# Reshaping a minibinder against a YHS domain protein

The surface covered by the binder was a largely helical face of a YHS domain protein from Pseudomonadota, with aromatic and aliphatic side chains bordered by charged ones. The starting minibinder, 75 residues long, lay across it with its second and third helices and an adjoining loop.

Target: MKFKQFLVRITAALVLFSGAASASDYSTIALAVGGYDLVSYHKGSGPTSGNGHNLANHKGNIYAFSNAKNKSAFESNPEKYLPAYGGFCAYGASLGKKFYGDPTVYKVVDGTLYLNLDKKVQSIWNKDISGNISEANNLWSSIKYVPAAEL

Starting binder: MDEALEKFLEKFDPRRNSPSQLDLMLDLVEYLRKTYGVSYSIARDFMRRLLSGRADSDEARKLFEELRERVRRSR

The predicted pose of the binder on its target:
Amino acid sequence: MKFKQFLVRITAALVLFSGAASASDYSTIALAVGGYDLVSYHKGSGPTSGNGHNLANHKGNIYAFSNAKNKSAFESNPEKYLPAYGGFCAYGASLGKKFYGDPTVYKVVDGTLYLNLDKKVQSIWNKDISGNISEANNLWSSIKYVPAAEL
Amino acid sequence: MDEALEKFLEKFDPRRNSPSQLDLMLDLVEYLRKTYGVSYSIARDFMRRLLSGRADSDEARKLFEELRERVRRSR
């Protein structure tokens, strides 16, 4: 009678099933860039919210898209659609600082998405866009991997 | 010493990374623009140098005097 071996196999399957059930709590995962569709920023109508049917994982971040076409466009060339400076405030980056970049406070310049902390910051960033971008680009390699609290 | 700079230094902490710190920096940029007529690029460069140097009060005053002299020579 192989009854004991059968019980061991059932127990192992139940353990695996229990572990899989505990891994289903991904609903608490925050969406990158406020869940806005990164490809949609480059459209004339402005950004749209992504949805749960069109998710992409890129370097551990979860991005949402409005449709499968936009998801595929991002997956084919993520660097084209990712915001500059890791999505931190572009004016802050020009000062060597990392401040929150508001997904609703944006500008696309020469095909690149830039975010700002708020409309007040964006208004001053707009006064010298090319200079702010140049300075932030010069600084970014030195601050990219430094935590915001250490800058 | 310039009263606006002193008020800035009383509230500014370059080791804090908060929206209130950015607001202080924007206020100083606009002050420099209005008072000394500097370009936004010059004001941004001054703020970046102040931040990156971990400036104490004396270093900040030195940077400000450099800015005053730079503006005077550019006139």

All structures and outcomes here were predicted rather than measured, and real binding may differ. At each step a script made replacements in the incumbent, the best design so far, and the variant was compared with it. Replaced residues always belong to the binder, and the partners they touch belong to the target.

## R15W, N17D, L51E

In the binder's loop, Arg15 grazed target Lys97, while Asn17 hydrogen-bonded to the Lys98 backbone and touched Phe99 and Ala148. Leu51, on helix 3, rested against Leu95 and Lys97. The variant ranked far lower and could not be placed reliably. Putting carboxylates at snug, uncharged contacts may have been costly, but no single replacement could be blamed.

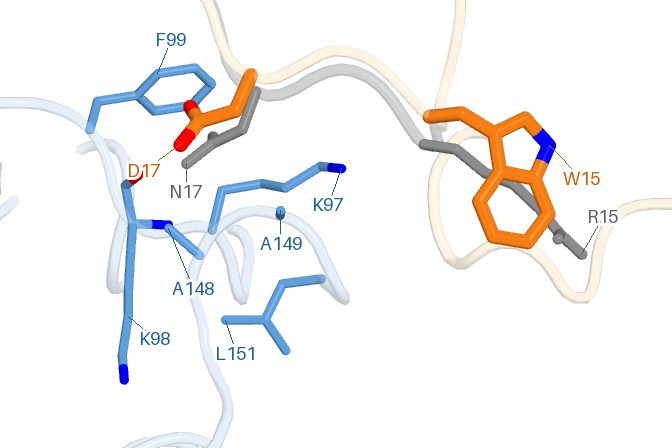
N17D and R15W overlaid on the earlier pose near target Lys97, Lys98 and Phe99, with old side chains gray, new ones orange and target residues blue. Throughout, dashed lines are the polar contacts of just the one model drawn; some don't hold up in repeat predictions, and the text doesn't count them.

## P14A, R48T, L51A

Loop residue Pro14 made a backbone hydrogen bond to target Lys97. On helix 3, Arg48 paired with Glu135 and touched Leu139 and, like Leu51, Leu95. The calculation strongly disfavored the trio and found no dependable arrangement. Shortening both helix residues probably uncovered target Leu95.

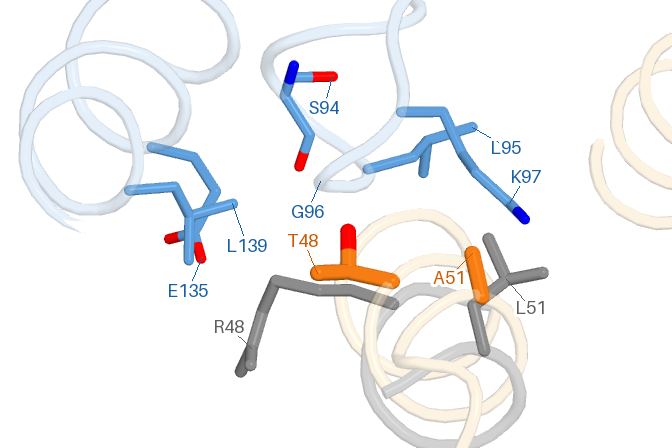
R48T and L51A overlaid on the earlier pose near target Leu95, Lys97 and Glu135.

## L26V

Leu26, on helix 2, sat among target Tyr91, Lys120, Val121 and Ile124. With valine there, the modelled interaction became much stronger, and this variant became the incumbent. Val26 kept all those partners except Val121, and binder Arg44 gained contact with Glu135. The smaller side chain may have let the helices settle better, though the contacts hardly explained so large a gain.

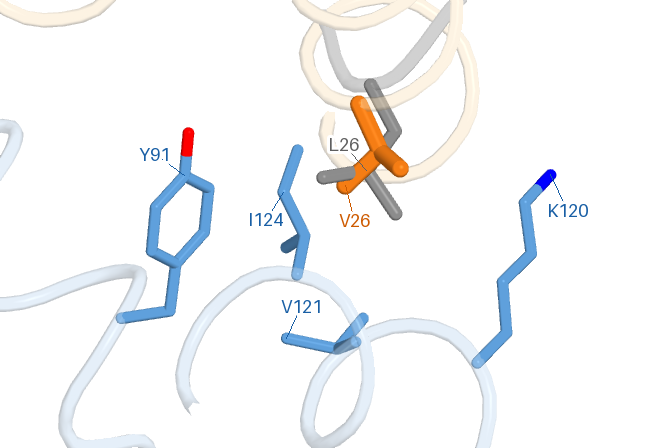
L26V among target Tyr91, Lys120, Val121 and Ile124.

## N17H

Asn17 tied the loop to target Lys98, Phe99 and Ala148. Histidine ranked lower. It kept the Lys98 backbone hydrogen bond and the Ala148 contact but lost Phe99, suggesting that the ring fitted less well than the compact amide.

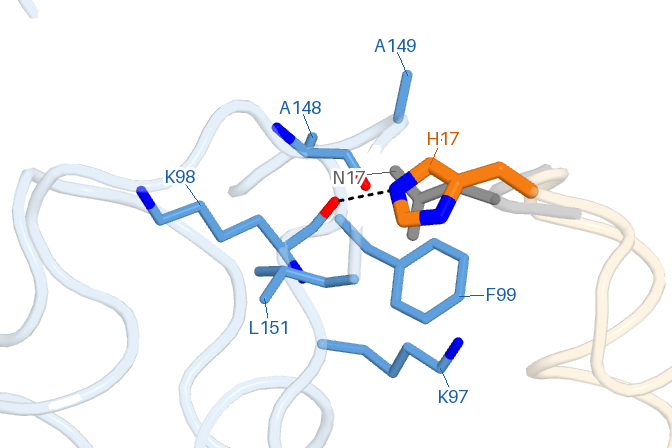
N17H beside target Lys98, Phe99 and Ala148.

## S41A

Ser41, on helix 3, only brushed target Asp128. Alanine left the ranking essentially unchanged and was not kept. It brushed Asp128 too, so the hydroxyl apparently contributed little.

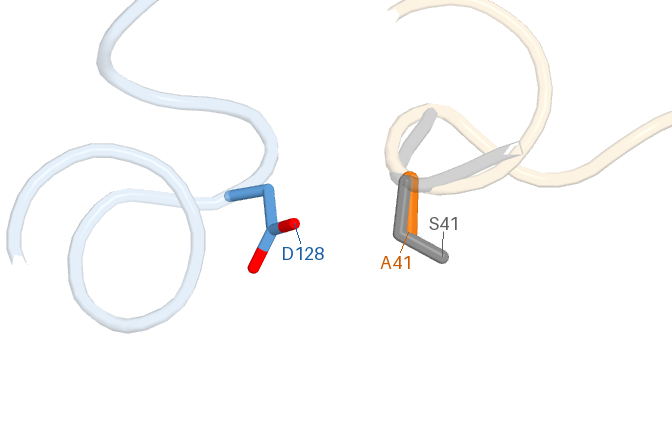
S41A near target Asp128.

## P14D, L51D, R54F

Pro14 and Leu51 both met target Lys97, and loop residue Arg54 skimmed Glu150 and Leu151. By the model, this variant was less likely to bind. Asp51 formed a salt bridge with Lys97 but gave up Leu95, and neither Asp14 nor Phe54 held a partner. Binder Asn17 lost its contacts, and binder Arg16 came near the like-charged Lys97. The new ion pair seemed poor compensation for a dislodged loop.

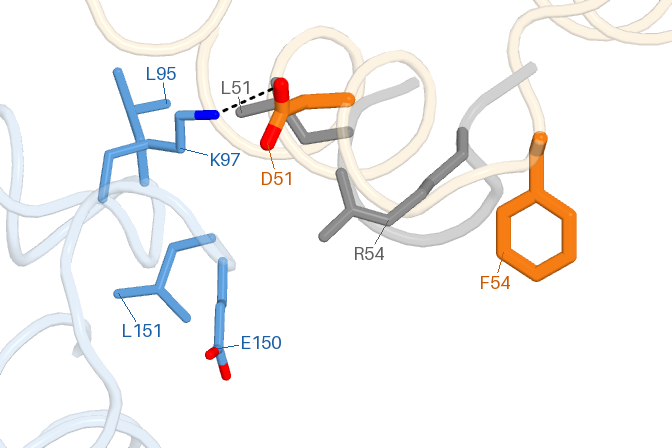
L51D and R54F near target Leu95, Lys97, Glu150 and Leu151.

## M25V, R44N, R48L

Met25, on helix 2, and Arg48 both leaned on target Leu95. Arg44, on helix 3, made a salt bridge with Asp128 and a hydrogen bond to Asn132. The modelled interaction weakened sharply. Val25 scarcely reached the target, and Leu48 touched Leu95 and Glu135 but not Leu139. Asn44 hydrogen-bonded to Tyr91 and Asn132 but lost the salt bridge, a plausible part of the cost.

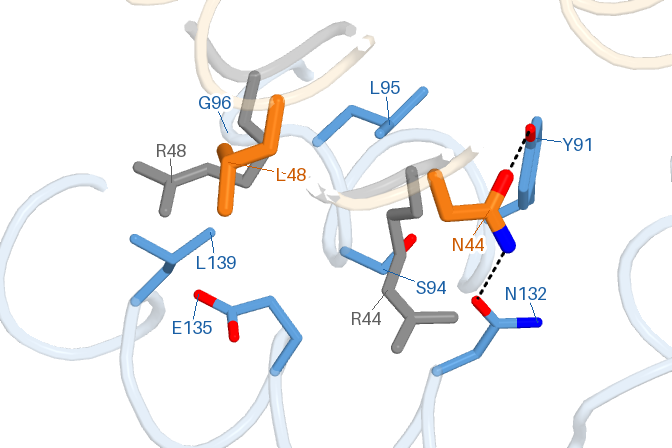
R44N and R48L near target Tyr91, Leu95, Asn132 and Glu135.

## E30M

Glu30, on helix 2, lay against target Ile124. The calculation was indifferent to methionine, and the incumbent stayed. Met30 made the same contact, which probably relied on the aliphatic stretch that both side chains share.

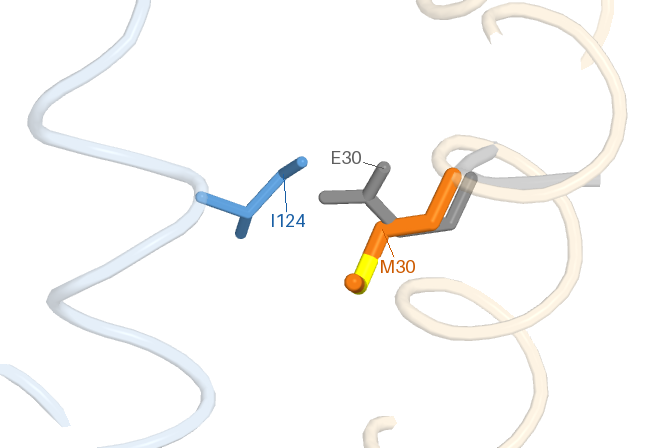
E30M beside target Ile124.

## V29Y, R44L, R54Q

Val29, on helix 2, touched target Ile124, Arg44 engaged Asp128 and Asn132, and Arg54 lay loosely by Glu150. The combination was computed to be highly unfavorable, with no trustworthy placement. Leucine could not supply arginine's polar bonds, and tyrosine may have crowded the space that valine filled.

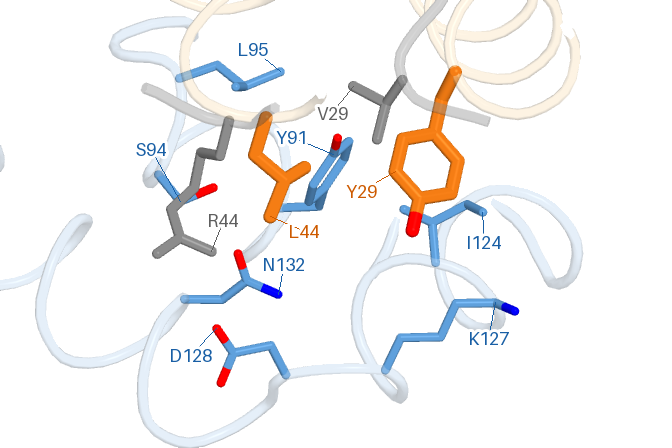
R44L and V29Y near target Tyr91, Ile124, Asp128 and Asn132.

## N17Y, L22T, R44V

Leu22, on helix 2, nestled among target Phe99, Leu117 and Val121, while Asn17 bonded to the Lys98 backbone and Arg44 to Asp128. This design ranked far below the incumbent, and its position was uncertain. Separate parts of the interface had changed together, so the cause could not be assigned.

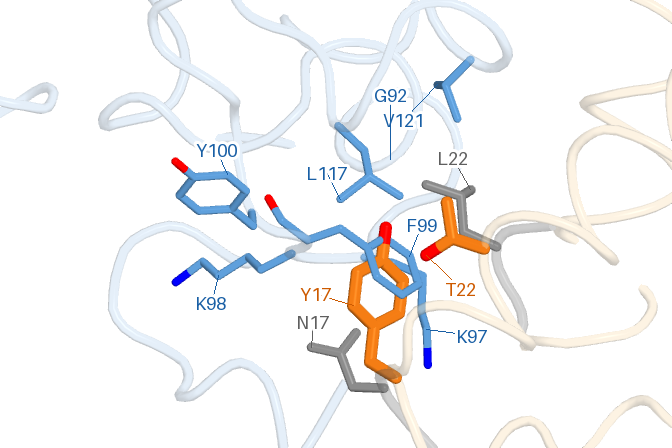
L22T and N17Y overlaid on the earlier pose near target Lys98, Phe99, Leu117 and Val121.

## R44F, R48L, L51R

Along helix 3, Arg44 paired with target Asp128, and Arg48 and Leu51 covered Leu95. Binding became much less likely by the model, which settled on no convincing complex. The replacements put nonpolar groups by the target's acids and a cation by its Lys97, probably a mismatch on both sides.

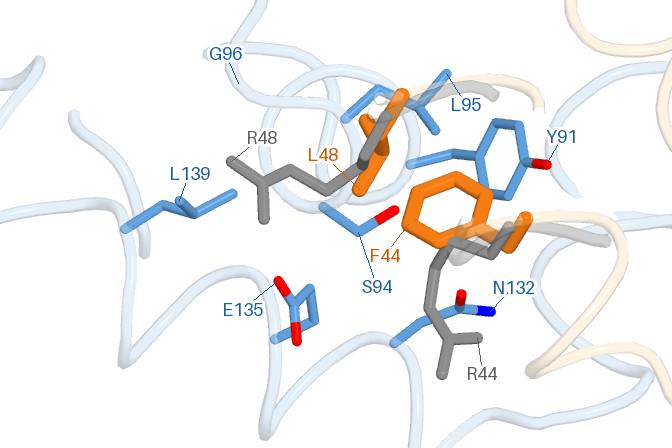
R44F and R48L overlaid on the earlier pose near target Leu95, Asn132 and Glu135.

## L22Y, E30F, R54K

Leu22 occupied the hydrophobic patch around target Phe99, Glu30 touched Ile124, and Arg54 grazed Glu150. The variant was heavily disfavored by the calculation. Tyr22 kept Phe99 and Leu117 but lost Val121, Phe30 stayed on Ile124, and Lys54 had no lasting partner. Binder Val26 also lost Tyr91, hinting that the aromatic rings had shifted helix 2.

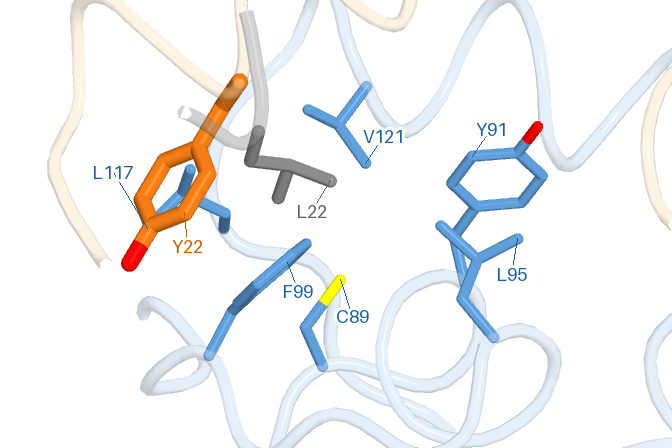
L22Y among target Tyr91, Phe99, Leu117 and Val121.

## V29D, E30K, R48K

Val29 and Glu30 flanked target Ile124, and Arg48 spanned Leu95 and Leu139. The modelled interaction got weaker. Asp29 gained a hydrogen bond to Tyr91, and Lys48 traded Leu139 for a salt bridge with Glu135. Asp29 and Lys30 still touched Ile124, but binder Tyr40 no longer did. Desolvating a carboxylate beside that isoleucine may have outweighed the new bonds.

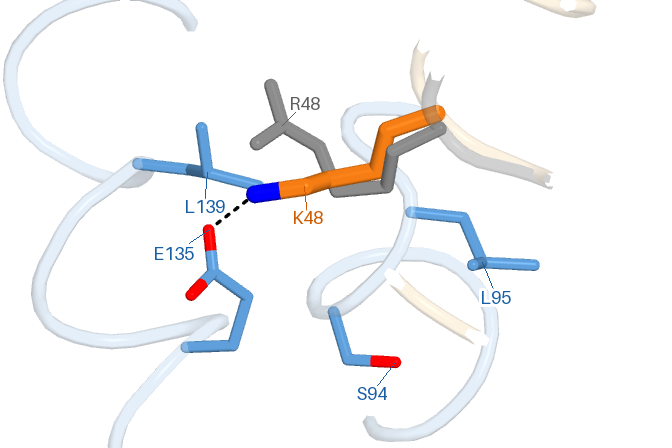
R48K near target Leu95, Glu135 and Leu139.

## L22M, E30D, L51D

Leu22 touched target Phe99, Leu117 and Val121, Glu30 touched Ile124, and Leu51 touched Leu95 and Lys97. The result ranked lower. Met22 kept leucine's partners and added Tyr91, but the shorter Asp30 hardly reached Ile124. Asp51 again exchanged Leu95 for a salt bridge with Lys97, so lost hydrophobic cover was a reasonable suspect.

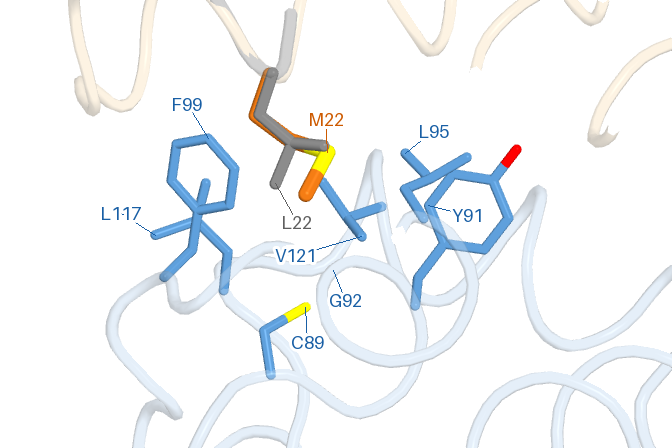
L22M among target Tyr91, Phe99, Leu117 and Val121.

## D23S, R49K, K62R

Asp23, on helix 2, sat close to the like-charged target Asp118. Arg49 on helix 3 and Lys62 on helix 4 had no regular partners. The calculation favored this variant, and all three replacements entered the incumbent. Ser23 hydrogen-bonded to Lys120, while Lys49 and Arg62 stayed clear of the target. Relief of charge repulsion was the likeliest explanation, though D23S was never tried alone.

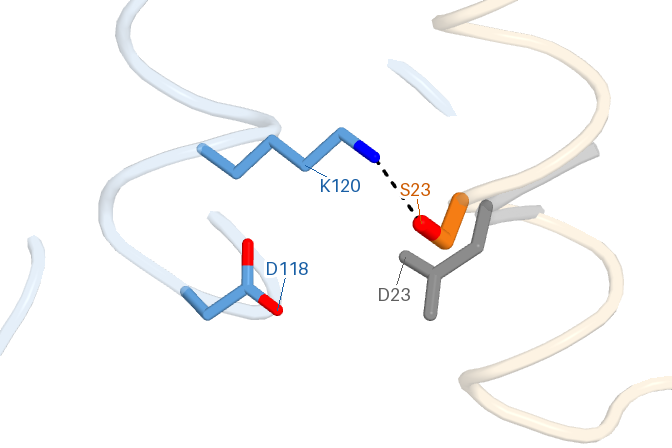
D23S beside target Asp118 and Lys120.

## P19S, R48Q, R54L

Pro19, on helix 2, rested on target Leu117. In the new incumbent, Arg48 formed a salt bridge with Glu135, and Arg54 hydrogen-bonded to the backbone of Glu150 and Leu151. These replacements were computed to be very unfavorable. Ser19 kept Leu117, but Leu54 lost its hold. Gln48 hydrogen-bonded to Glu135 and the Ser94 backbone, yet left Leu139. Losing both arginines' charge and reach probably contributed.

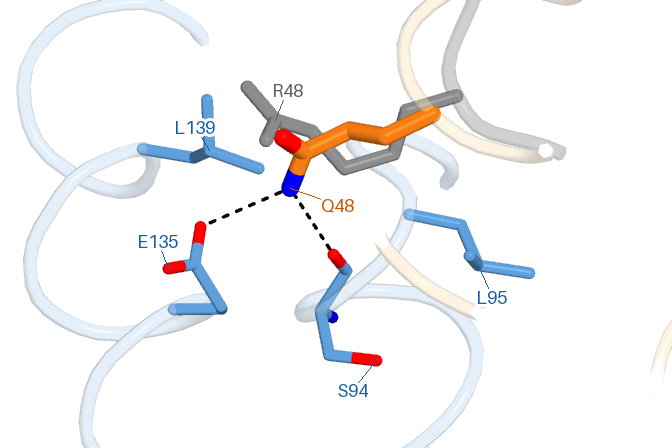
R48Q near target Ser94, Leu95, Glu135 and Leu139.

## K11R, S18T, G53Q

Lys11 on helix 1 and Gly53 on helix 3 had no stable target contact, and loop residue Ser18 just brushed target Phe99. The variant ranked higher and became the incumbent, with all three replacements. Thr18 still only brushed Phe99, and Arg11 and Gln53 found no partners, so the contacts offered no explanation. Glutamine, more helix-friendly than glycine, may have steadied the fold.

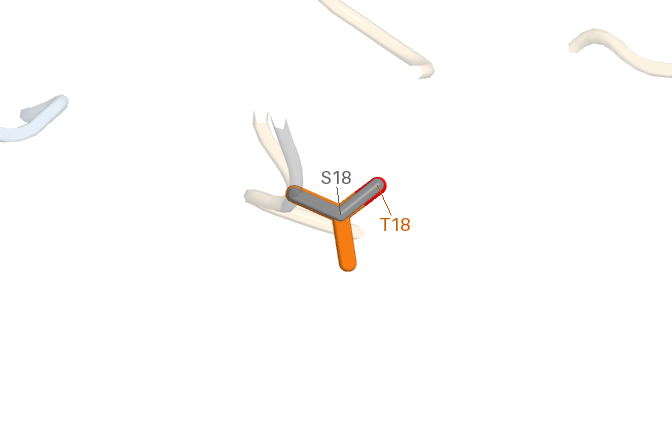
S18T, with no target residue near enough to be drawn.

## L22I

Leu22 still sat among target Phe99, Leu117 and Val121. Its isomer made binding less likely by the model. Ile22 lost Val121, binder Pro19 lost Leu117, and binder Val26 lost Tyr91. Branching nearer the backbone apparently disturbed the neighbors, suggesting that shape mattered here as well as hydrophobicity.

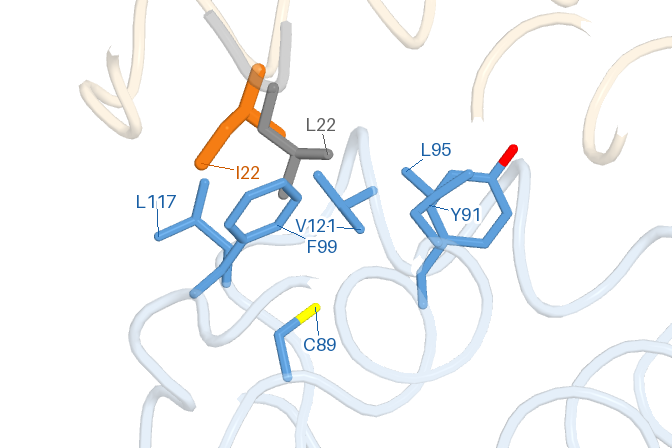
L22I among target Tyr91, Phe99, Leu117 and Val121.

## P19W

Pro19 lay against target Leu117. Tryptophan ranked about level with the incumbent and was not adopted. It kept Leu117 and added a hydrogen bond to Asp118, so this position seemed to accept bulk without rewarding it.

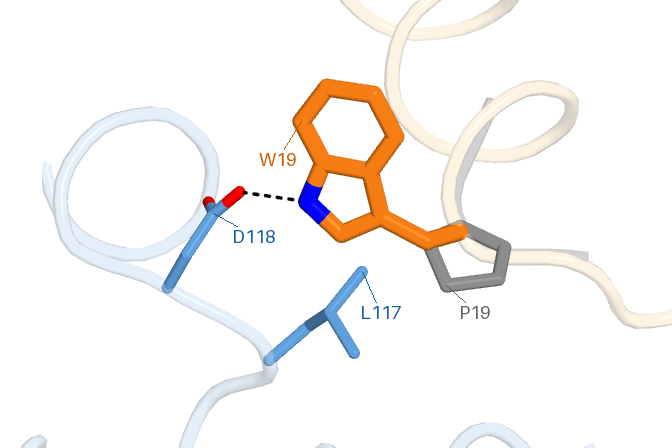
P19W beside target Leu117 and Asp118.

## The resulting design

The best design overall carried K11R, S18T, D23S, L26V, R49K, G53Q and K62R. It ranked far above the start, and its interface was predicted with confidence.

Final binder: MDEALEKFLERFDPRRNTPSQLSLMVDLVEYLRKTYGVSYSIARDFMRKLLSQRADSDEARRLFEELRERVRRSR

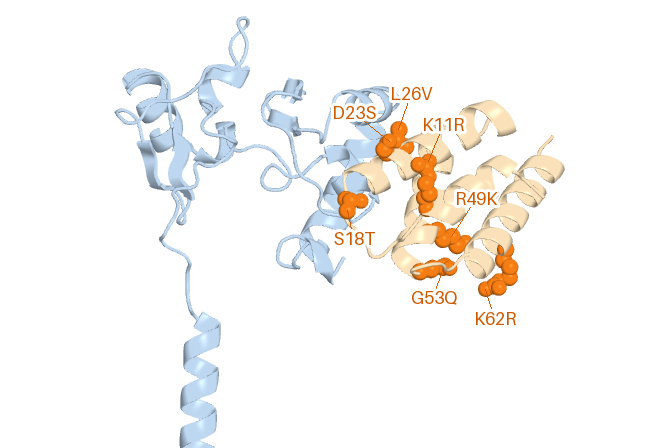
The whole final complex, with the target pale blue, the binder pale orange and side chains that differ from the start as orange spheres.

## What this target wants

On binder helix 2, the predictions favored closely fitted aliphatic side chains: leucine at 22 against target Phe99, Leu117 and Val121, and valine at 26 against Tyr91 and Ile124. They leaned toward a small, neutral residue at 23, away from conflict with target Asp118, while binder Asp27 paired with Lys120. In the loop, they preferred asparagine to histidine at 17, beside target Phe99.

On helix 3, the favored designs kept arginine at 44 for target Asp128 and Asn132, arginine at 48 across Leu95 and Leu139, and leucine at 51 on Leu95. Every variant altering these ranked lower, though always with other replacements present. Binder positions 19, 30 and 41 each tolerated the single replacement tried alone there.

The predictions argued against stripping those arginines, reshaping binder Leu22, or trading hydrophobic cover of target Leu95 and Ile124 for additional polar bonds.